Interviewer: What is the target, and where is the site?

Designer: It is the bacterial protein phenylacetic acid degradation b. The site spans a helix, a strand and nearby loops, and the binder is a nanobody.

Interviewer: The target sequence is: MNKPNDTKIYEVFARFKYDEPLHHVGTVTAPDDELAKVYAFNTYNEWQWIEMIAVPRAAVVRVIDPA

The starting nanobody is: QVQLVESGGGLVQAGGTLKLSCAASGSISYIQIAAWYRQAPGKQRELVASIFSSGFIYYADSVKGRFTISKDNAENTLYLRMNSLKPEDTAVYYCKAKAVRYDYGYNYWGQGTQVTVSS

Here is the predicted structure of the unmutated complex.
Amino acid sequence: MNKPNDTKIYEVFARFKYDEPLHHVGTVTAPDDELAKVYAFNTYNEWQWIEMIAVPRAAVVRVIDPA
Amino acid sequence: QVQLVESGGGLVQAGGTLKLSCAASGSISYIQIAAWYRQAPGKQRELVASIFSSGFIYYADSVKGRFTISKDNAENTLYLRMNSLKPEDTAVYYCKAKAVRYDYGYNYWGQGTQVTVSS
Repeated sequence: MNKPNDTKIYEVFARFKYDEPLHHVGTVTAPDDELAKVYAFNTYNEWQWIEMIAVPRAAVVRVIDPA
Repeated sequence: QVQLVESGGGLVQAGGTLKLSCAASGSISYIQIAAWYRQAPGKQRELVASIFSSGFIYYADSVKGRFTISKDNAENTLYLRMNSLKPEDTAVYYCKAKAVRYDYGYNYWGQGTQVTVSS
């Protein structure tokens, strides 16, 4: 059994049109990038997205922390 | 494990207004996406509007500006307010919930409610 410390949180973004920004649609938890892609698709693929990305939360640089 | 029951459909004249409701019960705390779909006779089911747990809301181009999706967490109910209705909006409207557990999503559908818009 994979232990919980083998998984990472990914922030998932998607958009329908080239002329709009990516929108945050949710998260997935996966042990690596390849499974994150599968989980993001299975969880959030609802309709005809033109782009979906998954960003490791650990790679996020916080510029301004909320008060 | 999620049960969805739609209501509020009916017959309305073009230009009219209807408000659809979708009552949810069961394991509702895991719902990540709630949506309305519709299917007209002889056509494929299409997405009308969706609301994500992140707060993102999407509308199909054909309904943007006329329809409003919303939810009431205290009542566990999803709504679709439909203004300026057109005959082309005639369809069976379905409520959908995607519940996510252990990185797997489960789709649940209601039975549908008929909306008929007369010219």

Designer: Numbering runs sequentially along each chain, without an antibody scheme. However plausible, all structures and binding effects here are computed, not measured.

Interviewer: What does alanine 35 to serine do, in the binder's CDR1 loop?

Designer: It is predicted to bind worse. Neither it nor the start is placed reliably on the target, so contacts cannot say why.

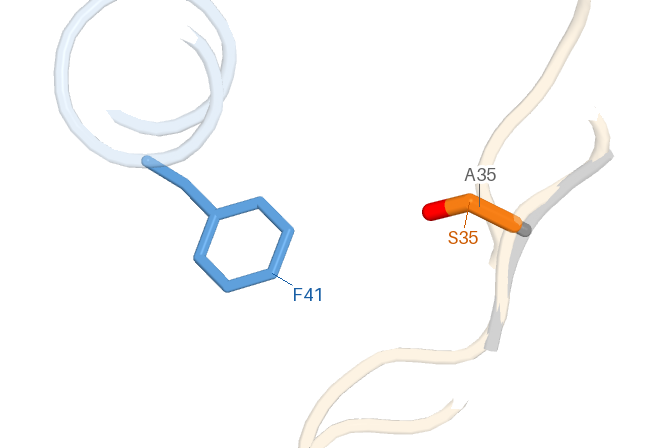
Alanine 35 to serine near target Phe41, with the old binder laid onto the new pose; old side chains are gray, new ones orange and target residues blue. Each close-up shows one of several predicted models, with close polar atoms joined by dashes; some don't hold up in repeat predictions, and the text doesn't count them.

Interviewer: And tyrosine 102 to aspartate with glycine 105 to tyrosine, in CDR3?

Designer: The pair comes out behind the start in the prediction. The pose stays uncertain, and neither edit can be blamed alone.

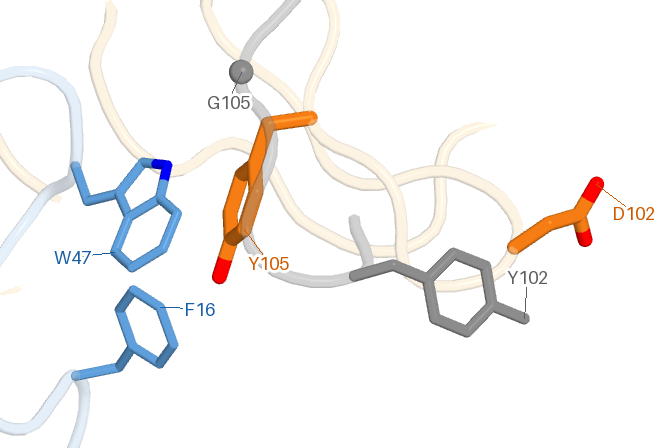
Tyrosine 102 to aspartate and glycine 105 to tyrosine near target Phe16 and Trp47, old binder overlaid on the new pose.

Interviewer: Alanine 35 to valine, with phenylalanine 56 to leucine in CDR2?

Designer: This variant is less likely to bind, by the model, again with no dependable pose to interpret.

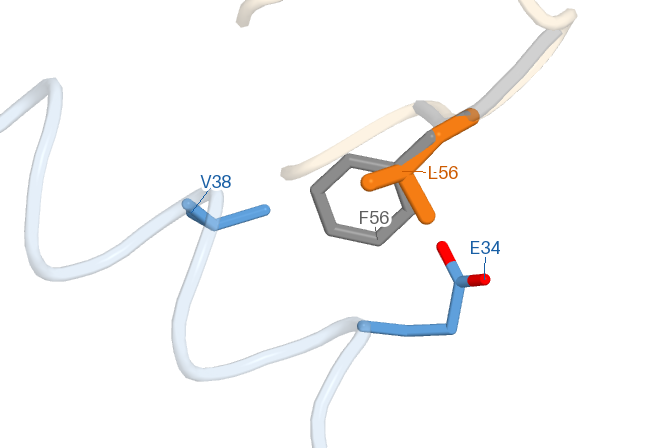
Phenylalanine 56 to leucine near target Glu34 and Val38, old binder overlaid on the new pose.

Interviewer: Serine 50 to histidine in CDR2, with lysine 96 to aspartate in CDR3?

Designer: Predicted binding is worse, and the placement is too uncertain to explain it. The start remains the current lead.

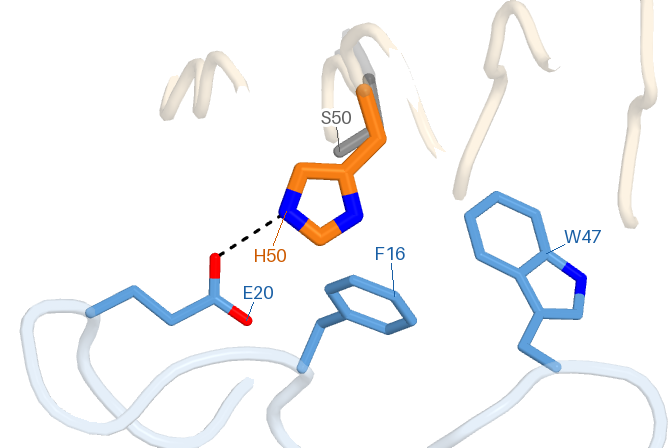
Serine 50 to histidine near target Phe16, Glu20 and Trp47, old binder overlaid on the new pose.

Interviewer: What about valine 100 to serine with glycine 105 to tyrosine, both in CDR3?

Designer: That is predicted to bind better and becomes the current lead. A credible pose appears: binder Ser100 hydrogen-bonds to target Thr43, while binder Tyr105 rests against target Asn42 and Thr43. A small hydroxyl and a broad ring plausibly suit this polar stretch of helix, though their contributions are not separated here.

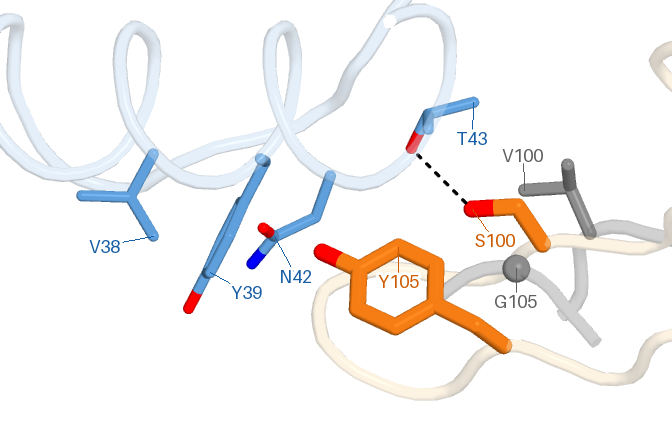
Valine 100 to serine and glycine 105 to tyrosine near target Asn42 and Thr43.

Interviewer: Glutamine 32 to asparagine, in CDR1?

Designer: It comes out ahead in the prediction and is kept. Binder Gln32 touches target Thr43; asparagine retains that contact and also meets target Tyr44, hydrogen-bonding to it. The shorter side chain may position its amide better. Elsewhere, binder Ser54 gains a backbone-to-backbone hydrogen bond with target Val25, and binder Tyr105 gains a hydrogen bond to target Asn42.

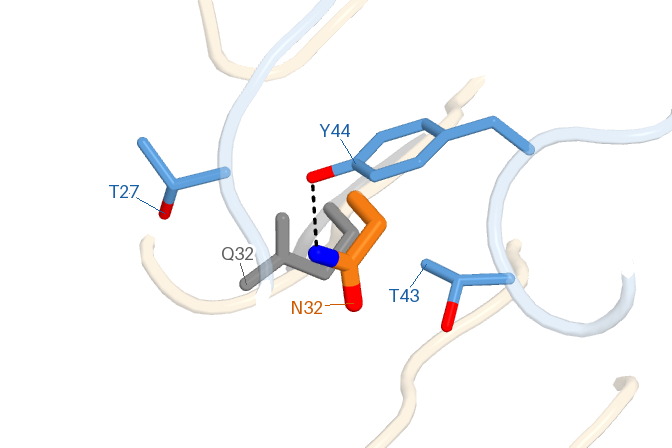
Glutamine 32 to asparagine near target Thr27, Thr43 and Tyr44.

Interviewer: Tyrosine 58 to glutamine, in CDR2?

Designer: By the model, this is more likely to bind, so it joins the current lead. The tyrosine lies against target Phe16, whereas glutamine reaches both Phe16 and Trp47. Binder Ala60, in the framework, also meets that tryptophan, suggesting that a slimmer, flexible side chain lets the surfaces settle closer. The gain comes despite binder Lys64 approaching the similarly charged target Lys17.

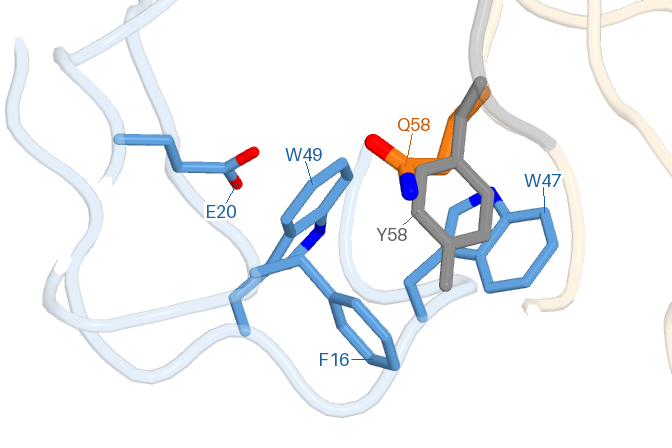
Tyrosine 58 to glutamine near target Phe16 and Trp47.

Interviewer: Phenylalanine 56 to tyrosine?

Designer: Predicted binding is about the same, so phenylalanine stays. Either ring sits against target His23, and the added hydroxyl finds no new partner.

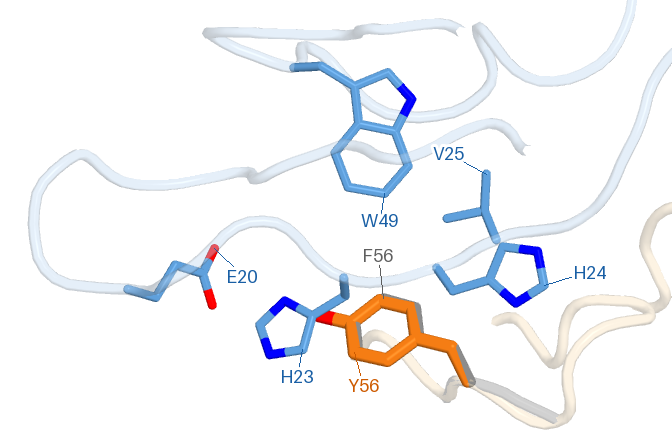
Phenylalanine 56 to tyrosine near target His23.

Interviewer: Serine 100 to isoleucine?

Designer: The variant is predicted to bind worse. Isoleucine still touches target Thr43 but has no hydroxyl to hydrogen-bond with it, and binder Tyr102 loses contact with target Tyr39. Together with the earlier valine, this suggests that a small polar residue fits better than a branched hydrophobic one.

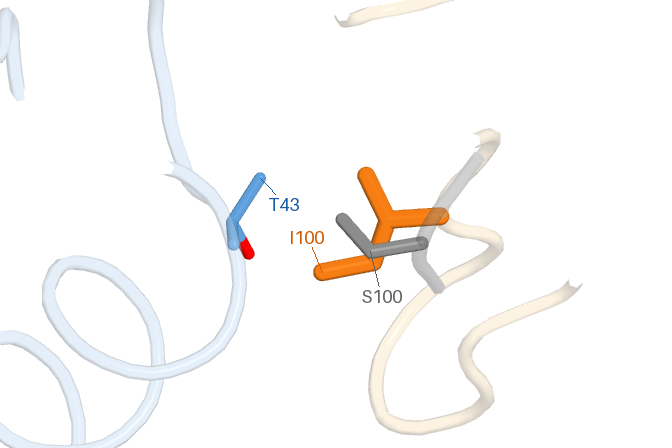
Serine 100 to isoleucine near target Thr43.

Interviewer: Lysine 98 to alanine, in CDR3?

Designer: It falls far behind in the prediction. Binder Lys98 lies against target Thr43 and hydrogen-bonds to the backbone of Asn42 and Thr43, whose carbonyl oxygens suit its positive tip. Alanine makes no lasting contact. Binder Tyr102 also leaves target Tyr39, and binder Tyr105 loses its bond to target Asn42, so the lysine probably anchors the loop.

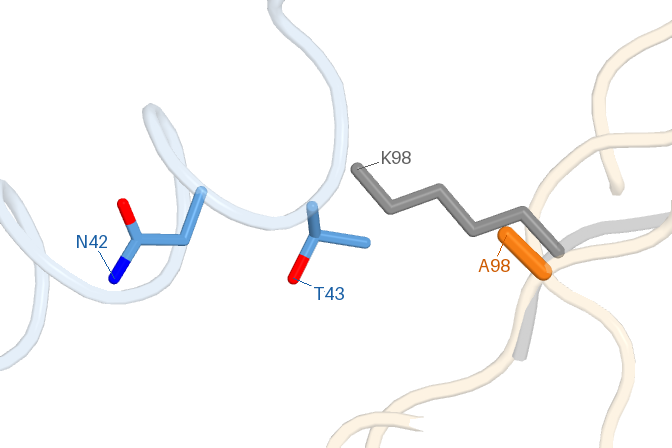
Lysine 98 to alanine near target Asn42 and Thr43.

Interviewer: Isoleucine 33 to arginine, in CDR1?

Designer: The model makes it less likely to bind. Isoleucine fits against target Tyr44 and Glu46; arginine forms a salt bridge with the glutamate but gives up the tyrosine. Hydrogen bonds also disappear from binder Asn32, Ser54 and Lys98 to target Tyr44, Val25 and Thr43, respectively. The charge pair apparently cannot repay the disturbed fit.

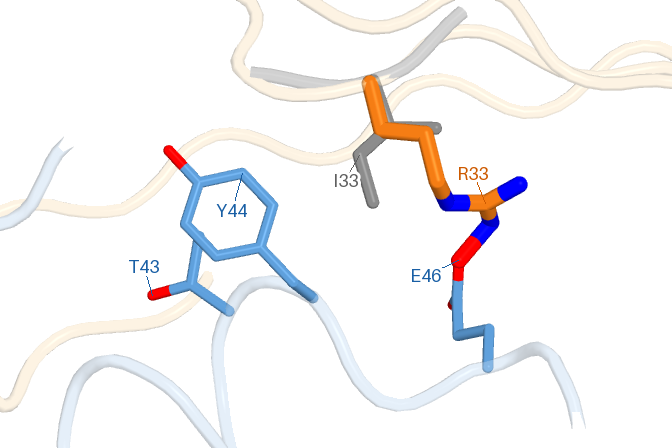
Isoleucine 33 to arginine near target Tyr44 and Glu46.

Interviewer: Isoleucine 33 to aspartate, with serine 53 to methionine in CDR2?

Designer: Together they are predicted to bind far worse. Aspartate replaces the isoleucine's packing with a negative charge beside target Glu46. Serine grazes target Val25, Gly26 and Tyr44, and methionine only Val25. Repulsion is a likely cause, but methionine's bulk may contribute.

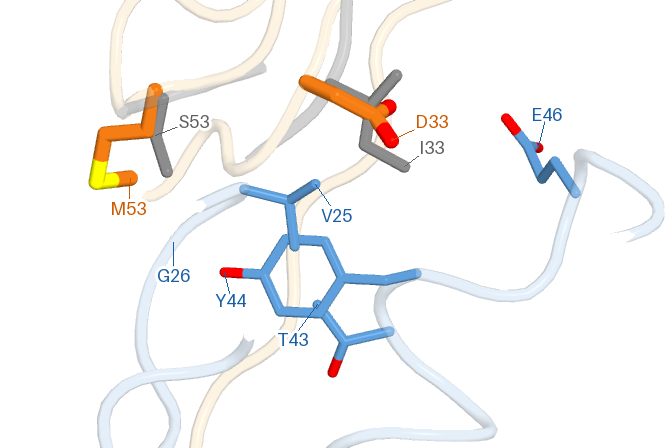
Isoleucine 33 to aspartate and serine 53 to methionine near target Val25, Tyr44 and Glu46.

Interviewer: Tyrosine 104 to glutamate with tyrosine 105 to serine, in CDR3?

Designer: They come out roughly level in the prediction and are not kept. Binder position 104 only brushes the target's N-terminus either way. Serine at 105 loses the hydrogen bond to target Asn42 and hardly reaches it. The contacts do not explain why that loss is tolerated.

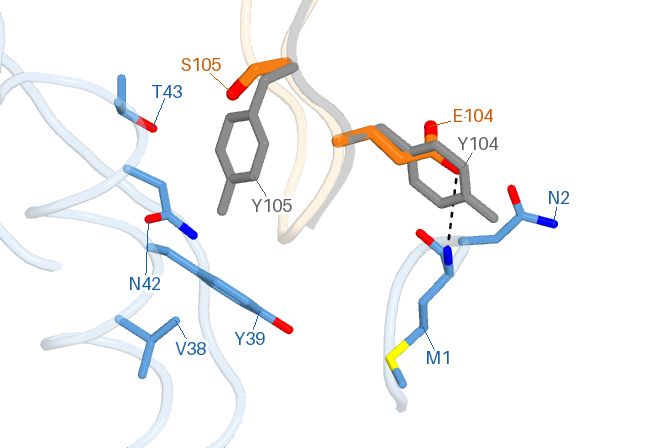
Tyrosine 104 to glutamate and tyrosine 105 to serine near target Met1, Asn2 and Asn42.

Interviewer: Tyrosine 59 to methionine, in CDR2?

Designer: It is about as likely to bind, by the model, and tyrosine stays. Both residues merely skim target Trp47, so little seems to depend on the choice.

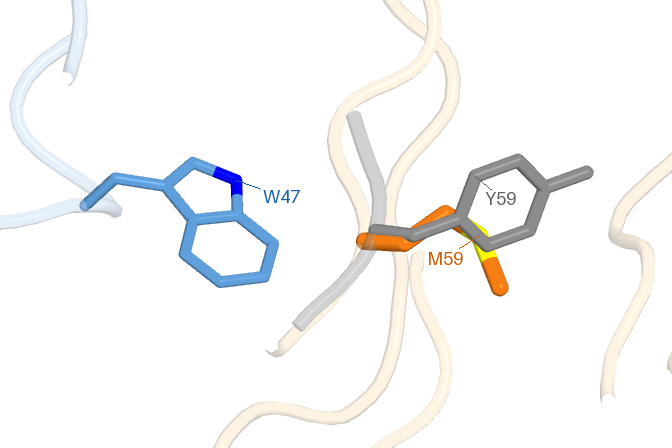
Tyrosine 59 to methionine near target Trp47.

Interviewer: Lysine 98 to glutamate with tyrosine 105 to glutamate?

Designer: This variant is far less likely to bind, by the model. The old residues hydrogen-bond to target Asn42 and Thr43; with the glutamates, no reliable pose remains. A carboxylate cannot donate hydrogen bonds to backbone carbonyls as lysine does, which may matter, though both edits could contribute.

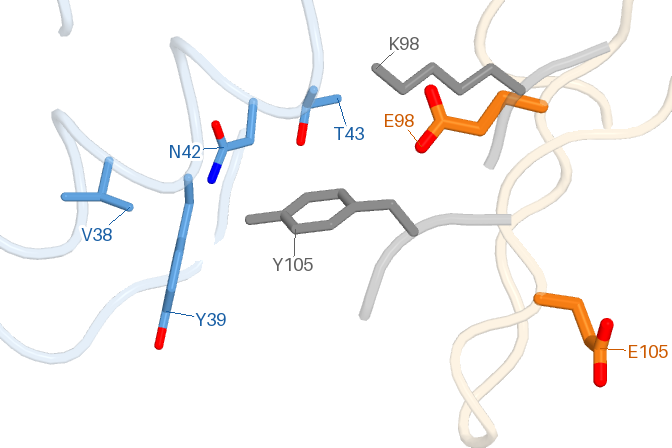
Lysine 98 to glutamate and tyrosine 105 to glutamate near target Asn42 and Thr43, variant overlaid on the earlier pose.

Interviewer: Alanine 35 to histidine, with aspartate 103 to isoleucine in CDR3?

Designer: The prediction puts them behind the current lead. Unlike alanine, histidine reaches target Glu46 and hydrogen-bonds to it, while either residue at 103 touches target Tyr39. However, binder Asn32, Ile33 and Phe52 lose packing against target Tyr44, Glu46 and Trp47, respectively. Histidine may crowd its neighbours, but its effect is not isolated.

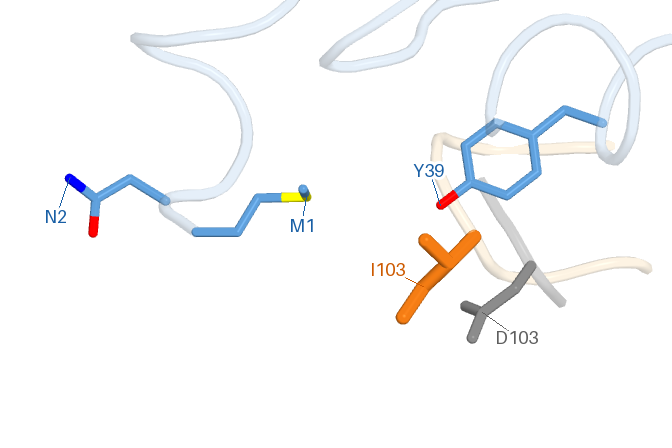
Aspartate 103 to isoleucine near target Met1, Asn2 and Tyr39.

Interviewer: Serine 53 to glycine?

Designer: Predicted binding hardly changes, so serine stays. Its faint contacts with target Val25, Gly26 and Tyr44 shrink to Val25 alone, suggesting that they add little.

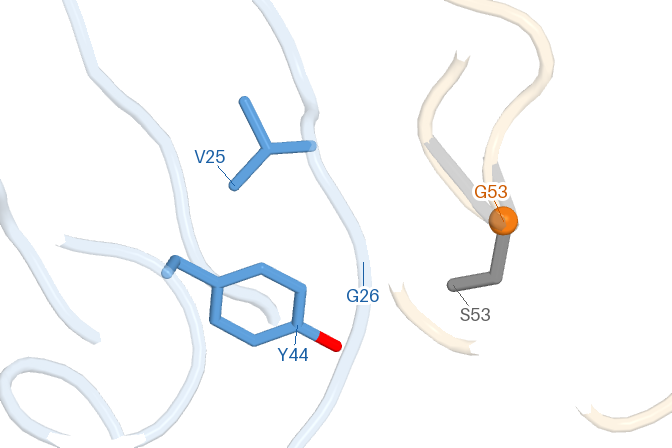
Serine 53 to glycine near target Val25, Gly26 and Tyr44.

Interviewer: Tyrosine 105 to glycine?

Designer: This reversion is predicted to bind worse. The packing and hydrogen bond with target Asn42 vanish, binder Ser100 loses its bond to target Thr43, and binder Tyr102 parts from target Tyr39. Since serine is tolerated here alongside binder Glu104, glycine's flexibility may matter more than the missing ring.

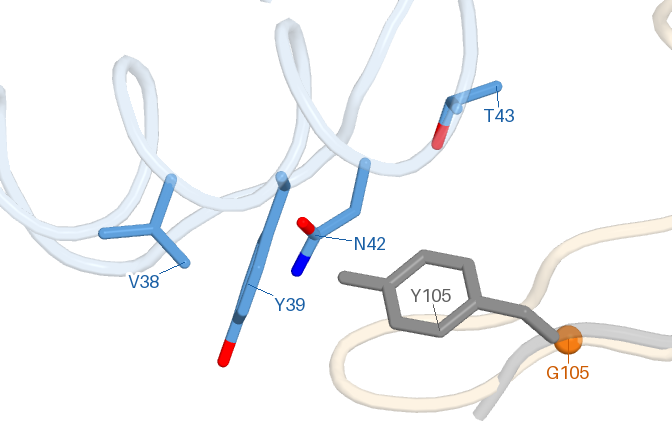
Tyrosine 105 to glycine near target Tyr39, Asn42 and Thr43.

Interviewer: Which design is best overall?

Designer: The one combining glutamine 32 to asparagine, tyrosine 58 to glutamine, valine 100 to serine and glycine 105 to tyrosine. It is predicted to bind far better than the start, with a confidently modelled interface.

Its sequence is: QVQLVESGGGLVQAGGTLKLSCAASGSISYINIAAWYRQAPGKQRELVASIFSSGFIQYADSVKGRFTISKDNAENTLYLRMNSLKPEDTAVYYCKAKASRYDYYYNYWGQGTQVTVSS

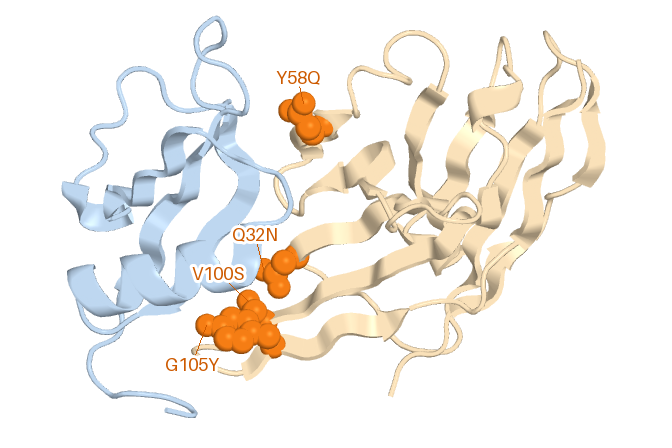
The final complex, target pale blue and binder pale orange, with side chains that differ from the start as orange spheres.

Interviewer: What does this target want from a binder?

Designer: Along the target helix, at Asn42, Thr43 and Tyr44, the predictions favor hydrogen-bonding partners: the binder's long, positive Lys98, small Ser100, short amide Asn32 and Tyr105. Beside them, they favor hydrophobic binder Ile33 against target Tyr44 and Glu46, with binder Tyr102 on target Tyr39.

Around target Phe16 and Trp47, they favor the binder's flexible Gln58 over tyrosine. In the model, binder Ser50 and Phe52 also engage that tryptophan, and binder Ser54 pairs with the target strand. The framework contributes too, with binder Tyr37 hydrogen-bonding to target Glu46 and binder Asp61 forming a salt bridge with target Lys17.

Binder positions 53, 56 and 59 appear to tolerate some change. The predictions disfavor removing Lys98, charge at 33, isoleucine at 100 and glycine at 105, and no variant replacing Ala35 comes out ahead. They favor new contacts that leave the surrounding ones intact.